# Substitutions in a minibinder against a HicB-like antitoxin domain

The target is a HicB-like antitoxin domain-containing protein from the Terrabacteria group.

Target sequence: MTGSDNLRYSLWIRWSEEDQLYIVEVPELPGCKTHGKTYVEAVIQAQDAMDTWIYGHRALGYPIPQPDLYDATDHGPTSALRPAERRS

Starting binder: PSLSERGQRFFEQMLRLFLLAKRDGREAVEELARAMRPYIERKFGERDRRILIRLSDEVVRAL

Here is the predicted structure of the unmutated complex.
């Protein structure tokens, strides 16, 4: 991994009525969260947050979880896995 | 002078990291502080850098 541009972590973006902004969290990286006034800003801010989270955890010798990557054999949300693939 | 918005967001993240490190003890807090200085120097311009390094030192002394 070389900087924030190659991060493939998931983003969870939700509107906060209390704070009147979007909260973005990275589910694979516990405690990695930030916010933005718009959806796009939240995504941009999340990149900085992930970079800092990973740097700090590496410095402490803590494990860096792998991204939960989309599995091509999953065929996305519209399909069931073929029976043979599902058993593997 | 005050931190930029980017600097403020970073400080929030850094504080969370220091609090996490505190759970593992003083050595972890100090190791994190040593790692944060070059990271801050690389990522931020002169004003934010000076403020963030000072804040890091203050957090380390407070913990």
């Amino acid at each position: 991994m070389t900087g924030s541009d190659n991060l493939r972590y998931s983003l969870w973006i939700r509107w906060s009525e209390e704070d009147q902004l979007y909260i973005v969290e990275v589910p694979e990286l516990p405690g990695c969260k930030t916010h933005g006034k718009t959806y796009v800003e939240a995504v941009i801010q999340a990149q900085d947050a992930m970079d800092t989270w990973i740097y700090g955890h590496r410095a402490l010798g803590y494990p860096i979880p792998q991204p939960d990557l989309y599995d091509a054999t999953d065929h996305g949300p519209t399909s069931a896995l073929r029976p043979a693939e599902r058993r593997s | 002078p005050s931190l930029s918005e980017r600097g403020q967001r970073f400080f929030e993240q850094m504080l969370r990291l220091f609090l996490l490190a505190k759970r593992d003890g003083r050595e972890a807090v100090e190791e994190l502080a040593r790692a944060m200085r070059p990271y801050i120097e690389r990522k931020f311009g002169e004003r934010d850098r000076r403020i963030l390094i000072r804040l890091s030192d203050e957090v380390v002394r407070a913990l």

All structures and binding changes described here are computational predictions, not laboratory measurements.

## Contacts along the target helix

The first design changes L to K at position 20 and M to F at position 36. The binder's L20 packs on target H57 and Y62, and its M36 on target Y55. The predicted effect on binding is positive, and this becomes the best design so far. K20 packs on H57 and hydrogen-bonds to it, while F36 covers target T52, Y55 and G56. A flat ring may suit the surface that glycine leaves open, though either substitution could supply the gain.

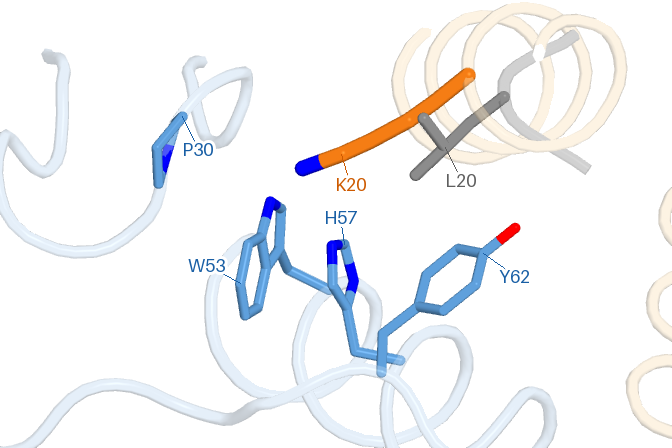
L to K at position 20 beside target P30, W53, H57 and Y62, with the old side chain gray, the new one orange and target residues blue. Here and below, any dashes link polar atoms that lie close in one sampled model; a bond that most other predictions lack is treated as absent in the text.

Next come F to Q at position 10, which packs on target T52, and A to I at position 35, whose backbone hydrogen-bonds to target Y55. This variant is predicted to be a far weaker binder than the best design so far. It has no reliable pose, so lost hydrophobic cover and crowding near Y55 are only possible explanations.

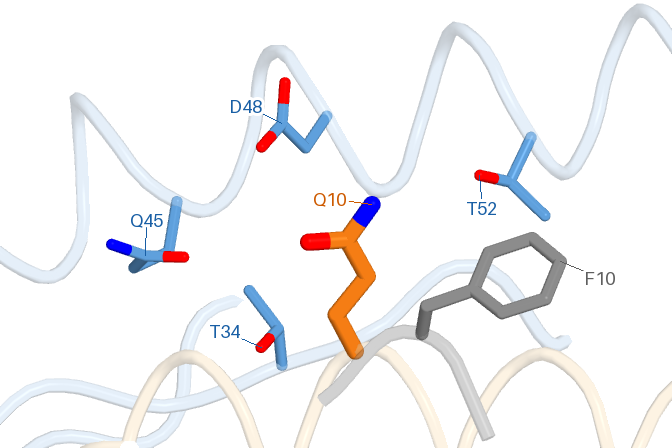
F to Q at position 10, overlaid on the earlier pose, with target T34, Q45, D48 and T52.

Another design changes R to W at position 16 and F to T at position 36. The binder's R16 packs on target K33 and hydrogen-bonds to its backbone, while F36 covers target T52, Y55 and G56. Predicted affinity sinks below that of the best design so far. W16 rests on target P30 and G31, but T36 makes no lasting contact, probably being too short to replace the ring.

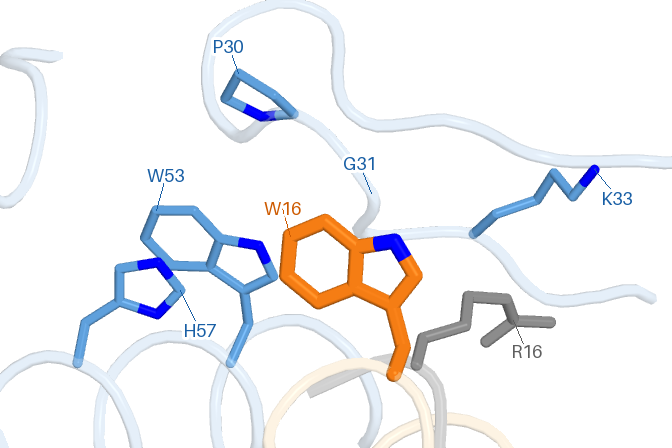
R to W at position 16, with target P30, G31, K33, W53 and H57.

F to L at position 36 then alters that ring alone. The substitution is computed to destabilize binding. Leucine reaches only target Y55, much as methionine did, suggesting that the broader aromatic face matters here.

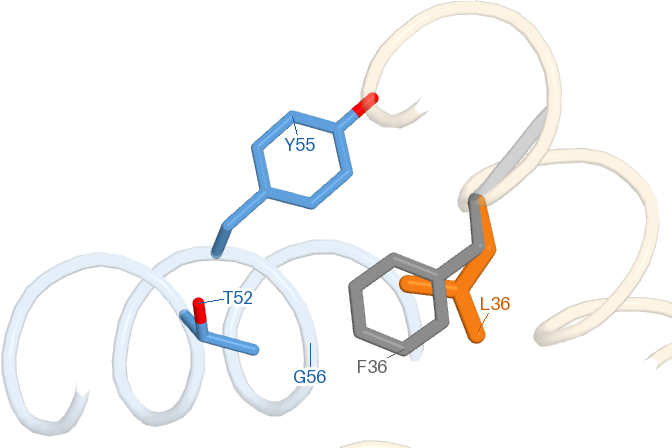
F to L at position 36, with target T52, Y55 and G56.

## The helix end and adjoining loop

The next design changes D to E at position 24 and A to F at position 35. The binder's D24 packs on and hydrogen-bonds to target Y62, and the A35 backbone bonds to target Y55. Should these be adopted, the target is expected to be held far more weakly. No dependable pose emerges. Both designs that enlarge A35 fare badly, hinting at limited room, but each carries another substitution.

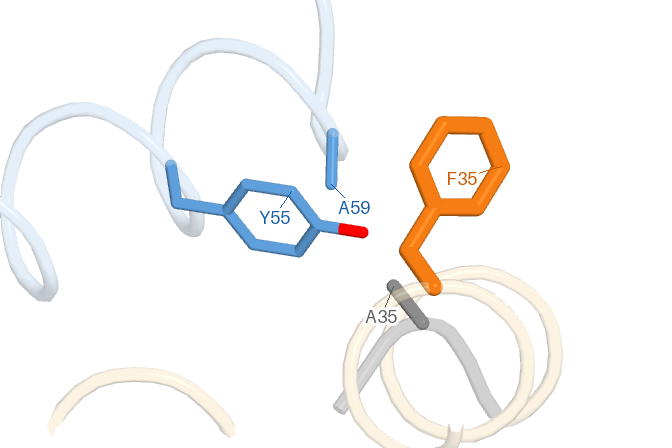
A to F at position 35, with target Y55 and A59.

A to L at position 21 is paired with E to A at position 31. The binder's A21 grazes target L60 and Y62, and its E31 packs on L60. The predicted effect on binding is strongly negative. The model cannot place this binder with confidence, leaving the cause open, although leucine may crowd the approach to L60.

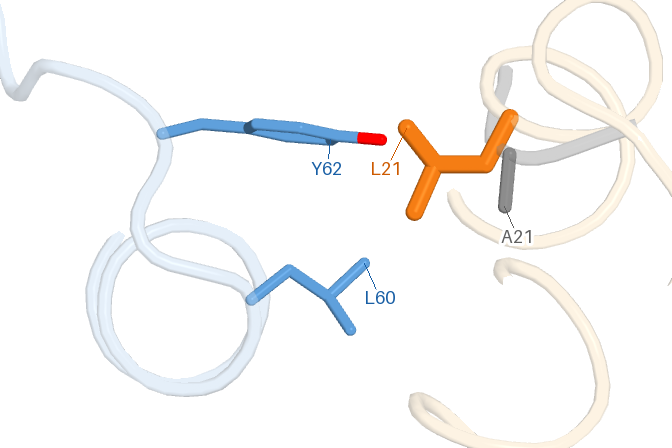
A to L at position 21, with target L60 and Y62.

Another design changes L to I at position 17, which packs on target T52 and W53, and E to R at position 31, which packs on target L60. It is a stronger predicted binder and becomes the best design so far. I17 lies against target T52, G56 and H57, and R31 hydrogen-bonds to the backbone of target A59. The binder's K20 also gains a bond to the target P30 backbone, and A21 packs on L60. Closer fit and added hydrogen bonds may both contribute.

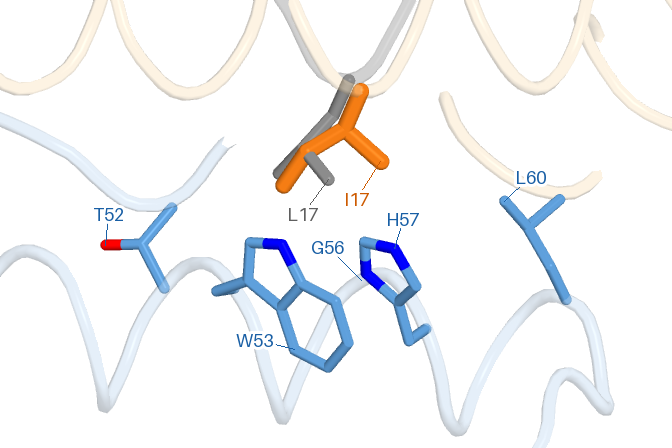
L to I at position 17, with target T52, W53, G56, H57 and L60.

## The acidic patch and strand edge

R to E at position 6 accompanies R to K at position 9. The binder's R6 forms a salt bridge with target D48. Its R9 forms one with target E41, packs on target H35 and Q45, and bonds to the H35 backbone. Predicted affinity falls below that of the best design so far. K9 preserves these contacts, whereas E6 loses its partner and binder Y39 loses contacts with target D51 and T52. The charge reversal near D48 is the likelier cause.

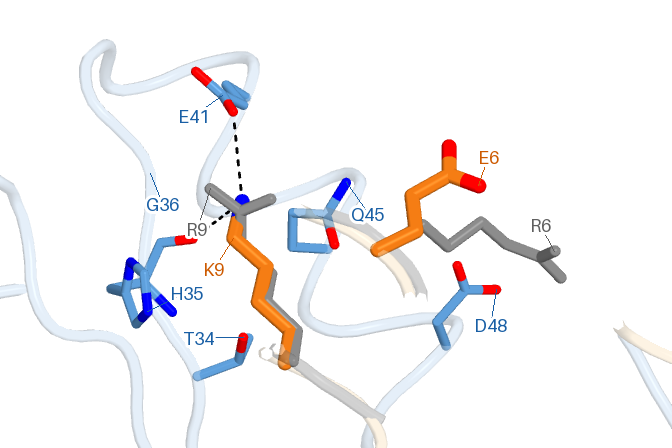
R to K at position 9 and R to E at position 6, with target H35, E41, Q45 and D48.

Y to L at position 39 replaces a residue that hydrogen-bonds to target D51 and T52 and packs on target D51 and Y55. The computed result is a large destabilization of binding. L39 retains only the Y55 contact, and binder K43 shifts its salt bridge from target D51 to D48. Tyrosine probably suits this partly polar surface because it offers both a ring and a hydroxyl.

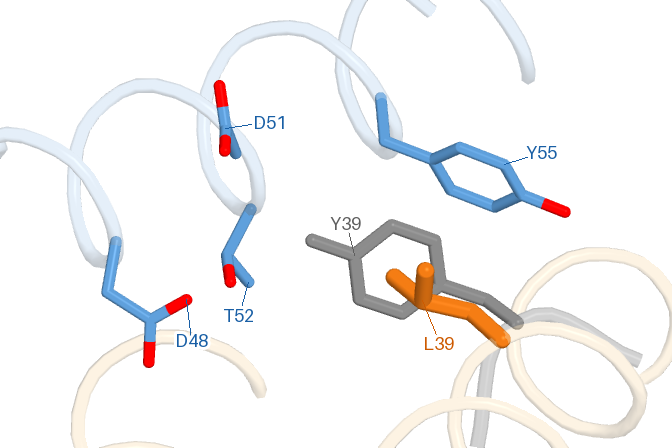
Y to L at position 39, with target D48, D51, T52 and Y55.

The following design changes R to E at position 16 and R to L at position 42. The binder's R16 bonds to the backbone of target G31 and K33 and packs on K33, while R42 only brushes target Y55. With these substitutions, the target is expected to be held about equally tightly, and they are not kept. E16 just reaches G31, and L42 has no persistent contact. Binder Q13 gains a bond to the G31 backbone, perhaps compensating.

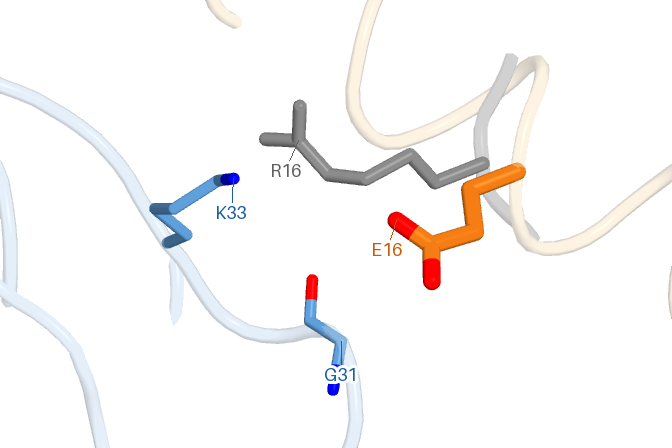
R to E at position 16, with target G31 and K33.

R to Q at position 16, again replacing the contacts with target G31 and K33, is combined with K to T at position 43, which forms a salt bridge with target D51. The predicted effect on binding is negative. Neither new residue engages the target steadily, and binder Y39 loses its hydrogen bonds. Because the previous design tolerates losing R16, the loss of K43 is the more plausible cause.

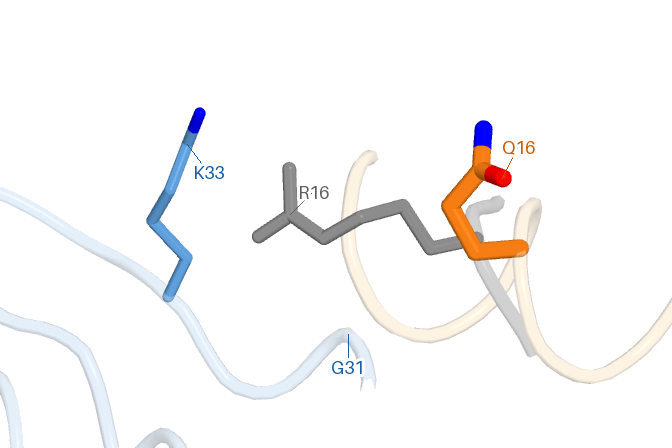
R to Q at position 16, with target G31 and K33.

Next are R to Y at position 9, which contacts target H35, E41 and Q45, and I to R at position 17, which packs on target T52, G56 and H57. This variant is modelled as a far weaker binder than the best design so far. Y9 still engages the same partners, but R17 turns toward target W53 and the G31 backbone, and binder R16 loses its contacts. A long, charged side chain probably fits poorly where isoleucine packed, though tyrosine may share the blame.

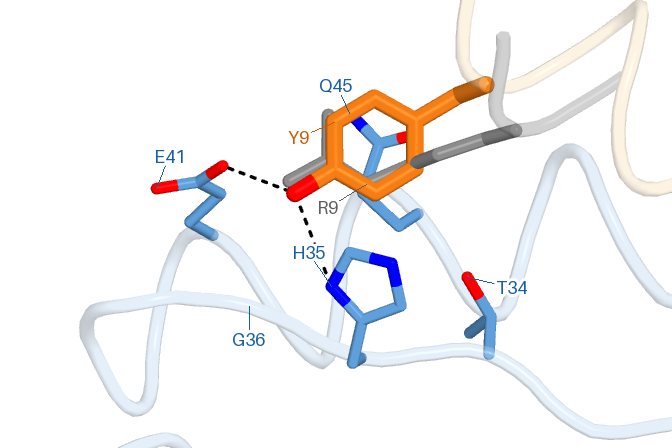
R to Y at position 9, with target H35, E41 and Q45.

R to S at position 9 alone replaces the arginine that engages target H35, E41 and Q45. Predicted affinity rises, making this the best design so far. S9 only skims target T34, H35 and Q45. The contacts do not explain the gain, but the salt bridge to E41 appears dispensable.

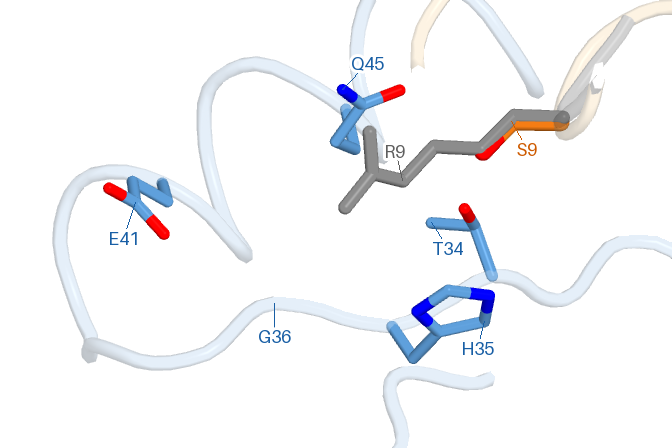
R to S at position 9, with target T34, H35, E41 and Q45.

## The rim and centre of the interface

A to V at position 28 and R to V at position 42 replace residues that lightly touch target L60 and Y55, respectively. The pair is computed to be strongly destabilizing for binding, and no trustworthy pose results. Valine's branching may crowd position 28 or unsettle the binder's second helix, but neither substitution is tested alone.

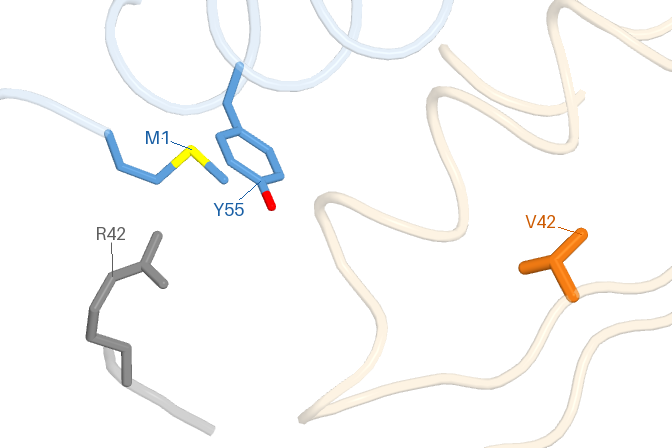
R to V at position 42, overlaid on the earlier pose, with target M1 and Y55.

Another design changes R to E at position 42, which brushes target Y55, and R to K at position 49, in the third helix without steady target contact. The target is expected to be held about as tightly as by the best design so far, which is retained. Neither new side chain makes lasting contact, consistent with peripheral positions.

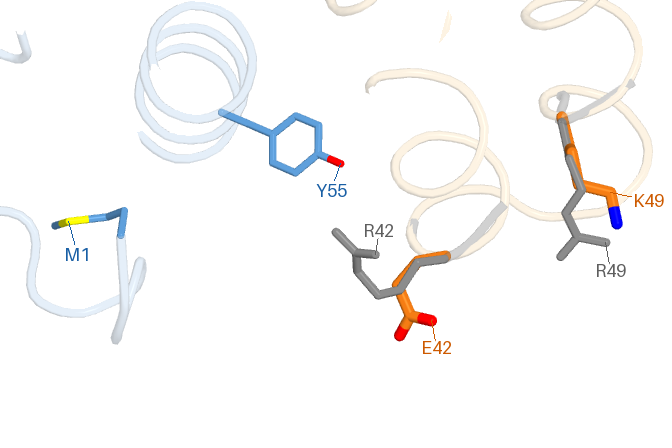
R to E at position 42 and R to K at position 49, with target M1 and Y55.

Q to E at position 13 alters a residue that packs on target T52. The predicted effect on binding is negative. E13 packs on target C32, T52 and W53, but this probably shelters a negative charge from water without a positive partner.

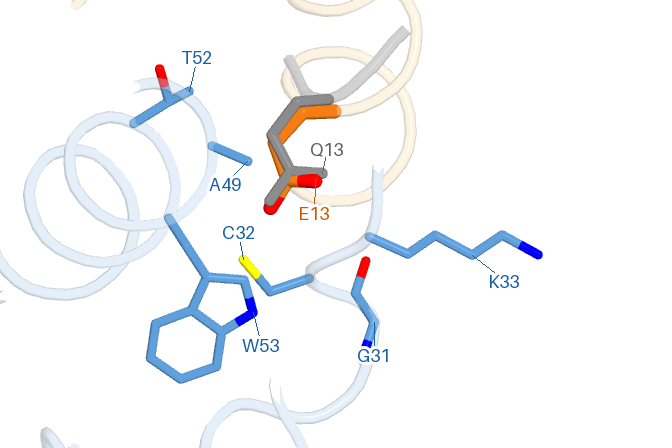
Q to E at position 13, with target C32, K33, T52 and W53.

## What the predictions favor

The best design overall carries S9, I17, K20, R31 and F36, and is predicted to bind far better than the starting binder, with a confidently modelled interface.

Final binder: PSLSERGQSFFEQMLRIFLKAKRDGREAVERLARAFRPYIERKFGERDRRILIRLSDEVVRAL

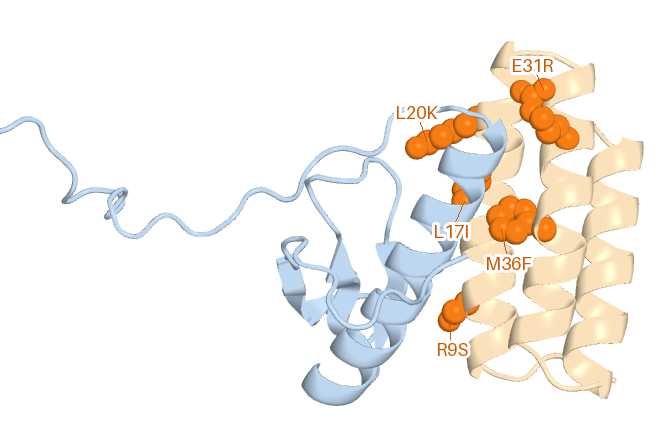
The final complex, with the target pale blue, the binder pale orange and side chains that differ from the start shown as orange spheres.

The predictions favor covering the target helix around T52, Y55 and G56 with the binder's F10, I17, L32 and F36. Single substitutions give the clearest preferences: phenylalanine over leucine at 36, tyrosine over leucine at 39, neutral glutamine over glutamate at 13, and small serine over arginine at 9.

Evidence from paired substitutions is less certain. It favors positive residues at binder positions 6 and 43, facing target D48 and D51, and hydrogen-bonding side chains at 20, 24 and 31, reaching target H57, Y62 and the A59 backbone. Positions 16, 42 and 49 tolerate some change. The predictions argue against charge at 13 or 17, a negative residue facing the acidic patch and, more tentatively, larger side chains in place of the alanines at 21, 28 and 35.